# Substitutions in a minibinder against a bacterial class I SAM-dependent methyltransferase

Target sequence: MTSCLGWSGQEMKQGKKGSELSSDIEKCDSRSRSAGNTVGNRPRLYSDLAAWFHLLTAPHDYQEEAEFYSDLIVEAAIGPVRTVLELGSGGGNNASHMKERFTMTLTDFSPEMLEVSRRINPELTHIQGDMRSLRVDHAQFDAVFVHDAVTYLTTEEDIHAMASTAAFHCRPGGSVVVVPDHVWESFTPPYTENGGHDGLDGRSMRYLMWTTDPDPTDSTYVSDFAYLLRETDGTVRVEYDRHVQGIFSKSVWIDALTKAGFQTTVQTDPWGPAPVFCGTNRVG

Starting binder: GIFQFVRNFLRTVREIREEAEDQEDYVRRVLEVLKRLIEEYRHDKMHLEQIIKRLEYFLKKYDISEELKEGFREAIEEAERLIREVEEEERRRA

The predicted pose of the binder on its target:
Amino acid sequence: MTSCLGWSGQEMKQGKKGSELSSDIEKCDSRSRSAGNTVGNRPRLYSDLAAWFHLLTAPHDYQEEAEFYSDLIVEAAIGPVRTVLELGSGGGNNASHMKERFTMTLTDFSPEMLEVSRRINPELTHIQGDMRSLRVDHAQFDAVFVHDAVTYLTTEEDIHAMASTAAFHCRPGGSVVVVPDHVWESFTPPYTENGGHDGLDGRSMRYLMWTTDPDPTDSTYVSDFAYLLRETDGTVRVEYDRHVQGIFSKSVWIDALTKAGFQTTVQTDPWGPAPVFCGTNRVG
Amino acid sequence: GIFQFVRNFLRTVREIREEAEDQEDYVRRVLEVLKRLIEEYRHDKMHLEQIIKRLEYFLKKYDISEELKEGFREAIEEAERLIREVEEEERRRA
């Protein structure tokens, strides 16, 4: 979610560097690389620490944000919107509010995050899948919503693949709403953030996050987390977690959605530093 | 940063919504928080710009009295005035 960890900074741009990244992909074996796209660099928050996710970002705090994105979904569509597919639904925070207006289908790469989401969205359909390639082989949806998790796509090719997934599942006249954490134009690393919550079950979390851009010539940046995790018995442990995330100019997002067949517009987001990319599927 | 600023605000408005008597009372209390944030960040153009986005969101979203709408417009004008003061100060230093 954008509320959990987005940051920005701009030293460079680069569709061109995205191209160089594609030539390096053949060498992307886990142990032969020191770059941020190594296999050993999976976010723990979305795997072995997923049970702590709602102490980092509280679902109840998402109502205004979810209503705003819901309004954009409806405004960008021709005709009514009843069914919405979410790519990268994570812990289900937005969906827990959007389901009051729409029939939501939730998808995420992480089975652990889908379990987190099922606790607050047990009535919704949850499908494990990669937003770059997922194909739900049934009816198209009235809209596609892509938030937060899209920031973990690290190449321009990945952005285009996500846009193709959205277009495949979006009916003619339907809409897409895409909300990355940052765009190059407003990204200003380095910086830190902290936060956390106390749970009703007696667990607590506090965190420090440090966002940097170690190689400003590529399309990635790094957020390093230190979590203080308090268990119900009062014991506390410290866990480290490194997130590698993508950073792209506004034009990359617009181009990907437009080439996928959407008529694309850019909206101001009161809930984050990046704009919101909205599209209408005009392909008919 | 801006995400912590947004998250803190969203938590605050959730708490207000739980305690407010009705929509008008909810939005009135939100305006008071935003006015305090304008004062707190009066020298910080980036935060003031984010505050303006929030003021505009609530003014557009909710069906509120003309008196309360005027309160939002006045707050936006004040934040815009403060931004101009910050920009003027930056020019003098250049």

Every structure and outcome here is a computed prediction, and none rests on a binding measurement.

## Trial 1: Q50R

Binder Gln50, in helix 3, hydrogen-bonds to the backbone of target Pro270. Given Q50R, the binder is predicted to bind much worse. Arg50 lies against target Gly272 and Pro273 instead, the binder shifts, and its Phe3 loses target Asp181. The longer side chain may be unable to keep the hydrogen bond in the original pose.

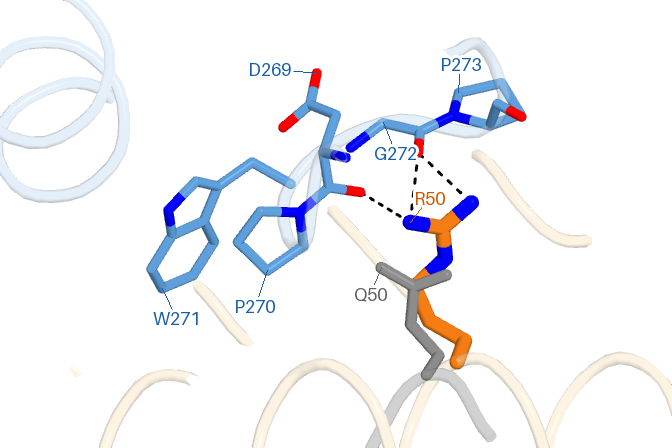
Q50R beside target Asp269 to Pro273, with the old side chain gray, the new one orange and target residues blue. Only one of the repeated predictions is pictured each time, with dashes for its possible hydrogen bonds; a bond that most other predictions lack is treated as absent in the text.

## Trial 2: V6I

Binder Val6, in helix 1, rests against target Trp271. With V6I, predicted binding weakens. Ile6 keeps Trp271 and reaches target Gly272, but the binder moves and its Arg7 loses a salt bridge to target Glu193. There may be little room for the extra carbon.

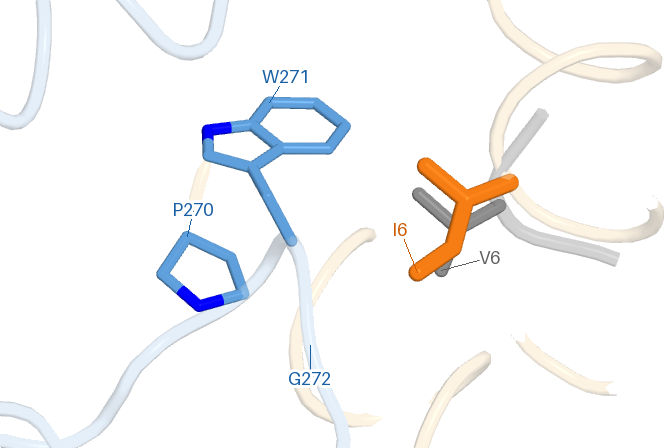
V6I with target Pro270, Trp271 and Gly272.

## Trial 3: F3W

Binder Phe3, in the N-terminal loop, contacts target Trp7, Asp181, His182 and Pro273, and its backbone hydrogen-bonds to Glu193. F3W leaves predicted binding on par with the parent, the best design so far. Trp3 keeps most of these partners and hydrogen-bonds to target Tyr191, while binder Tyr26 loses its bond to target Glu64. The site seems to accept a larger aromatic ring, with gains and losses cancelling.

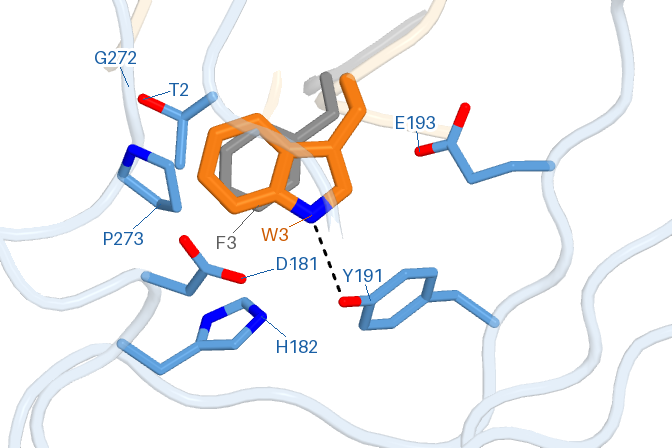
F3W among target residues including Asp181, His182, Tyr191, Glu193 and Pro273.

## Trial 4: K60L

Binder Lys60, in helix 3, only grazes target Glu75. With K60L, the binder is expected to bind worse. Leu60 finds no lasting partner, and the pose changes, separating binder Phe3 and Arg7 from target Glu193. The lysine may offer a loose attraction to this acidic surface, though so faint a contact explains little.

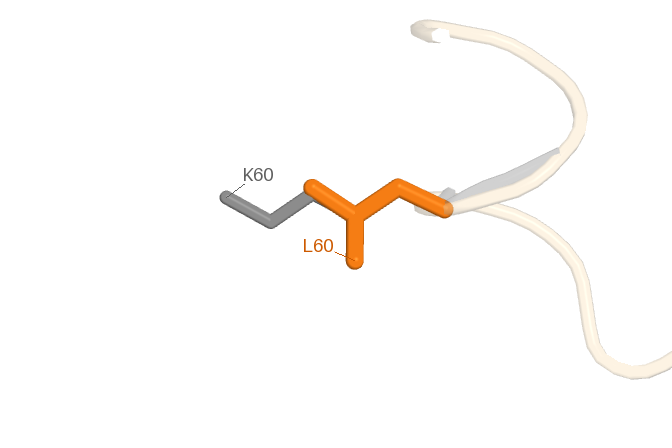
K60L, with the old binder overlaid on the new pose and no target residue near enough to draw.

## Trial 5: Y57F

Binder Tyr57, in helix 3, hydrogen-bonds to the side chain and backbone of target Glu64 and packs against Phe68, Pro270 and Trp271. With Y57F, modelled binding weakens. The binder repositions, leaving Phe57 without any persistent target contact. Since only the hydroxyl is removed, its bonds to Glu64 probably hold the ring in place.

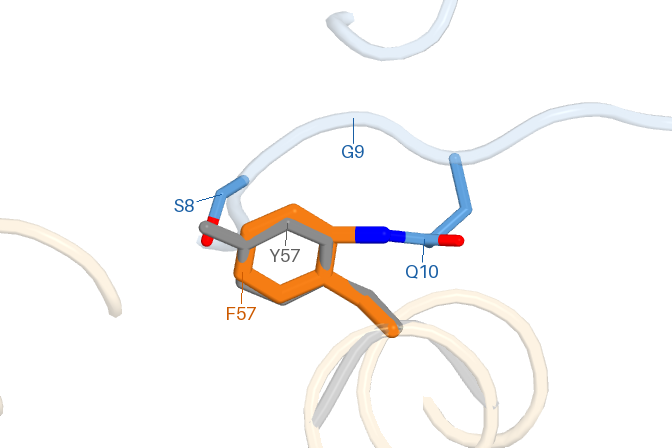
Y57F near target Ser8, Gly9 and Gln10, with the old binder overlaid on the new pose.

## Trial 6: L59E

Binder Leu59, in helix 3, has no sustained contact with the target. In predicted binding, L59E makes the binder superior to the parent, and it is carried forward. Glu59 also stays clear of the target, so contacts do not explain the gain. An effect on the binder's own helices or overall charge is possible.

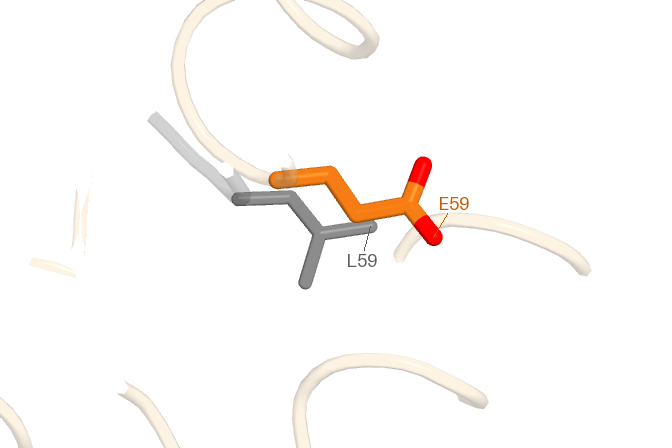
L59E, with no target residue near enough to draw.

## Trial 7: D44S

Binder Asp44, in the loop before helix 3, makes no lasting target contact. Given D44S, the binder is predicted to bind worse than its L59E parent. Ser44 brushes target Thr188, and in the shifted pose binder Phe3 loses target Asp181 and Glu193. Aspartate may help organize the start of the helix, but the contacts leave the cause open.

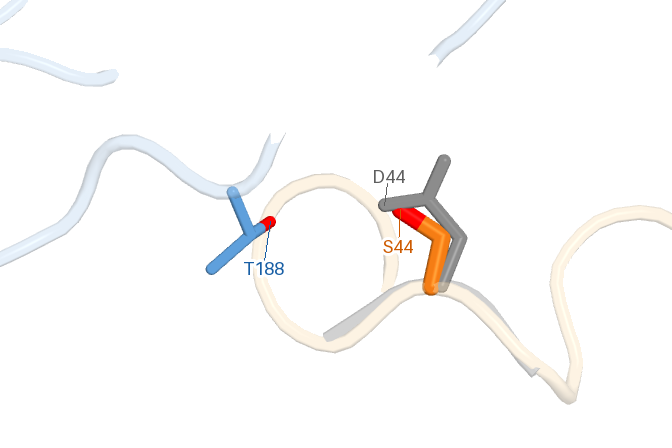
D44S near target Thr188, with the old binder overlaid on the new pose.

## Trial 8: R7F

In the current parent, binder Arg7 of helix 1 packs against and hydrogen-bonds to target Tyr62, and forms a salt bridge with Glu65. With R7F, predicted binding weakens sharply. Phe7 contacts only target Thr2, and binder Arg54 loses target Trp271. A ring with no charge or hydrogen-bond donor apparently cannot replace arginine here.

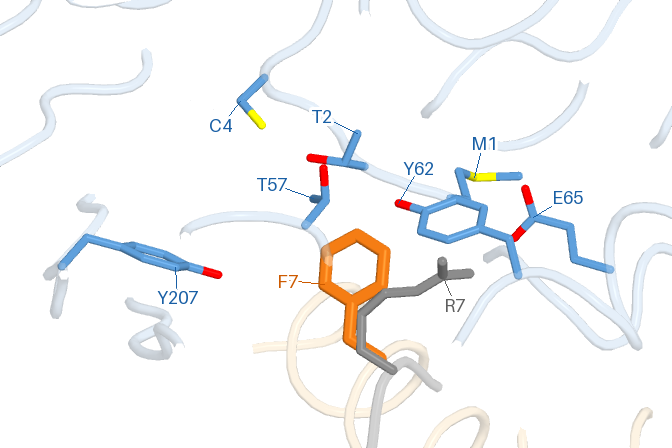
R7F with nearby target residues including Thr2, Tyr62, Glu65 and Tyr207.

## Trial 9: F3R

In this parent, binder Phe3 lies against target Asp181, His182 and Pro273, and its backbone bonds to Glu193. In modelled binding, F3R makes the binder far inferior to the parent. Arg3 hydrogen-bonds to target His182 and Tyr191 and forms a salt bridge with Glu193, but it leaves Asp181 and Pro273, and the pose moves. As tryptophan is tolerated here, aromatic packing seems to matter more than added polar bonds.

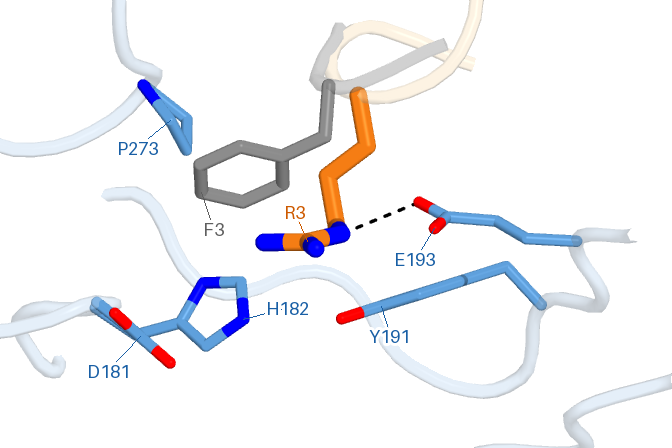
F3R with target Asp181, His182, Tyr191, Glu193 and Pro273, the old binder overlaid on the new pose.

## Trial 10: M46Q

Binder Met46, early in helix 3, has no regular partner on the target. Given M46Q, the binder is predicted to bind better, and this substitution joins L59E in the parent. Gln46 hydrogen-bonds to target Thr188, a plausible source of the gain, since an amide suits a hydroxyl better than methionine does.

The binder also resettles. Its Gly1 backbone bonds to target Asp148 and Asp181 and its Ile2 meets target Leu56, while its Phe3 gives up target His182 and Glu193. Similar N-terminal contacts appear with D44S, so they alone probably do not ensure a gain.

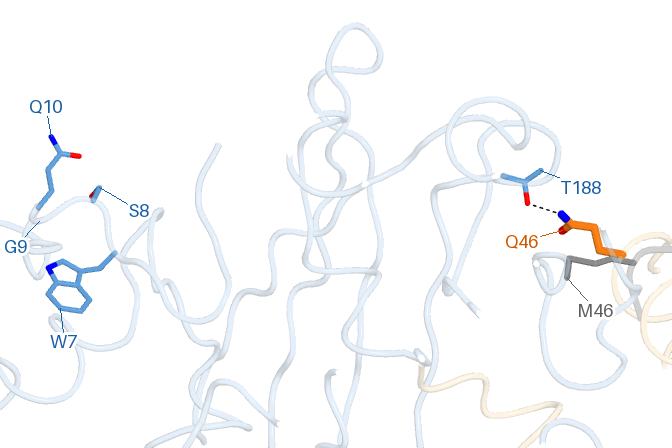
M46Q with target Thr188 and Trp7 to Gln10.

## Trial 11: R7L

Binder Arg7 still engages target Tyr62 and Glu65. With R7L, computed binding weakens greatly. Leu7 only skims target Leu56, Thr57, Tyr62 and Tyr207, and the displaced binder loses the new Gly1 bonds. Together with R7F, this suggests that the position needs arginine's charge and hydrogen bonding, which neither hydrophobic replacement supplies.

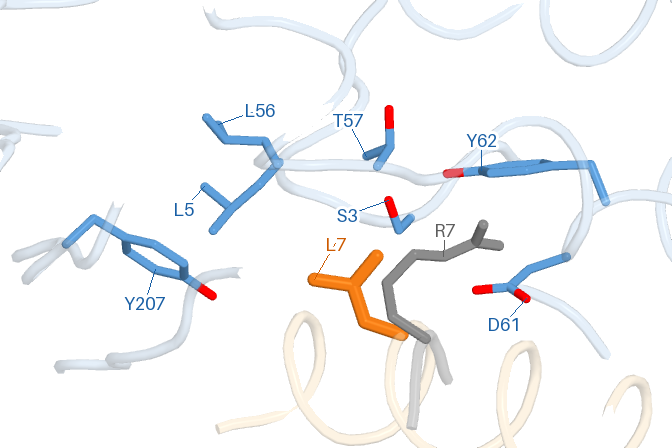
R7L among target residues including Leu56, Thr57, Tyr62 and Tyr207.

## Trial 12: V13L

Binder Val13, in helix 1, sits against target Glu64. V13L is predicted to leave the binder inferior to the parent. Leu13 keeps Glu64 and adds target Trp271, but the pose changes, and binder Gly1 and Ile2 lose their hold on target Asp148, Asp181 and Leu56. As at position 6, extra bulk may push the helix out of place.

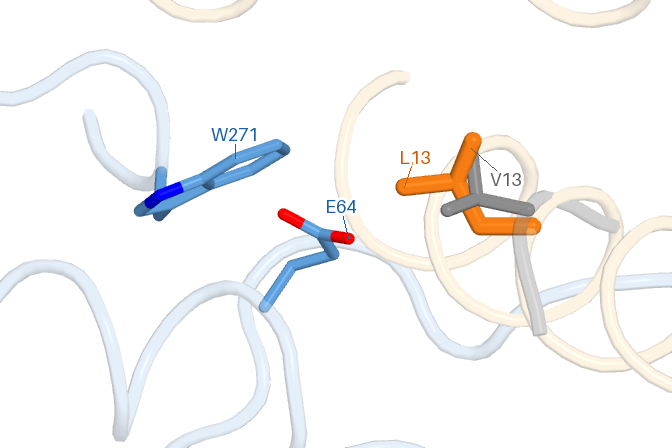
V13L with target Glu64 and Trp271.

## Trial 13: Y26F

Binder Tyr26, in helix 2, hydrogen-bonds to target Glu64. Given Y26F, the binder is expected to bind about as well as before, and the parent stays unchanged. Phe26 has no persistent target contact, and binder Arg11 loses its polar links to target Asp61 and His197, while binder Lys53 gains a bond to the backbone of target Asp269. This hydroxyl seems more dispensable than that of Tyr57, perhaps because Glu64 has other partners.

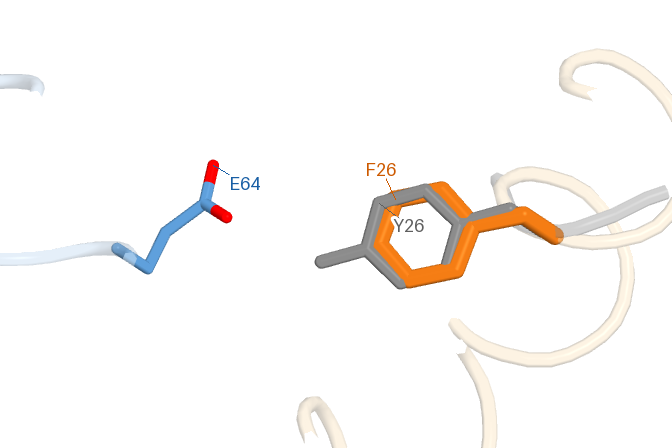
Y26F with target Glu64.

## Trial 14: L10Y

Binder Leu10, in helix 1, nestles against target Glu64, Glu65 and Trp271. With L10Y, predicted binding falls steeply. Tyr10 keeps Glu64 and Trp271, reaches target Tyr62 and hydrogen-bonds to the backbone of Asp61. However, it loses Glu65, and the shifted binder gives up its Gly1 bonds. The ring is probably too large for the space leucine fills.

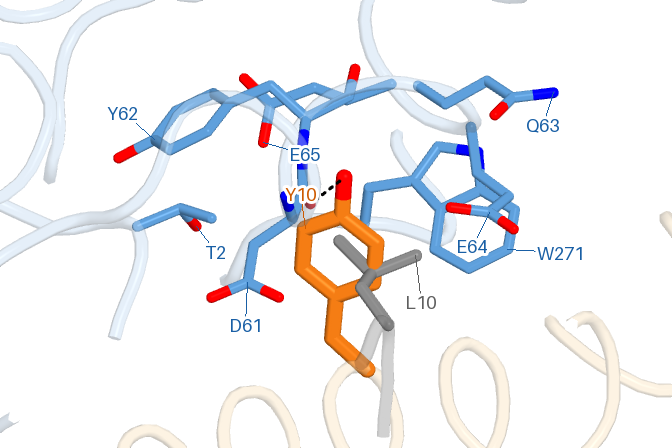
L10Y with target residues including Asp61 to Glu65 and Trp271.

## The resulting design: M46Q/L59E

The best design overall carries M46Q/L59E. It is predicted to bind far better than the starting binder, and its interface is modelled with confidence.

Final binder: GIFQFVRNFLRTVREIREEAEDQEDYVRRVLEVLKRLIEEYRHDKQHLEQIIKRLEYFEKKYDISEELKEGFREAIEEAERLIREVEEEERRRA

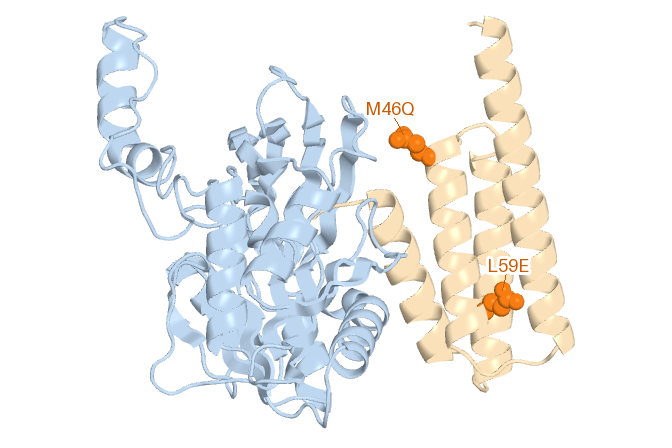
The whole final complex, with the target pale blue, the binder pale orange and the substituted side chains as orange spheres.

## What this target wants from a binder

The predictions favor a close fit around target Trp271 and Glu64, flanked by basic residues. Trp271 is covered by binder Val6, Phe9, Leu10, Arg54, Tyr57 and Phe58. Binder positions 6, 10 and 13 do best with their compact aliphatic side chains, as each enlargement tried lowers predicted binding. Position 57 favors tyrosine, whose hydroxyl bonds to target Glu64, whereas position 26 tolerates phenylalanine.

Binder position 7 favors arginine, facing target Tyr62 and Glu65. Binder Arg11, Arg14, Arg17 and Lys61 pair with the acidic stretch from target Asp61 to Asp71, though their importance is untested. Binder position 3 favors an aromatic ring near target Asp181 and Pro273, and position 46 a glutamine that can reach target Thr188. For less clear reasons, the predictions also prefer binder Asp44, Gln50, Glu59 and Lys60 to the alternatives tried.

The changes to avoid are added bulk at binder positions 6, 10 and 13, hydrophobic residues at 7, arginine at 3 or 50, and loss of the Tyr57 hydroxyl. In these models, a new local contact often fails to pay off when the rest of the binder moves to accommodate it.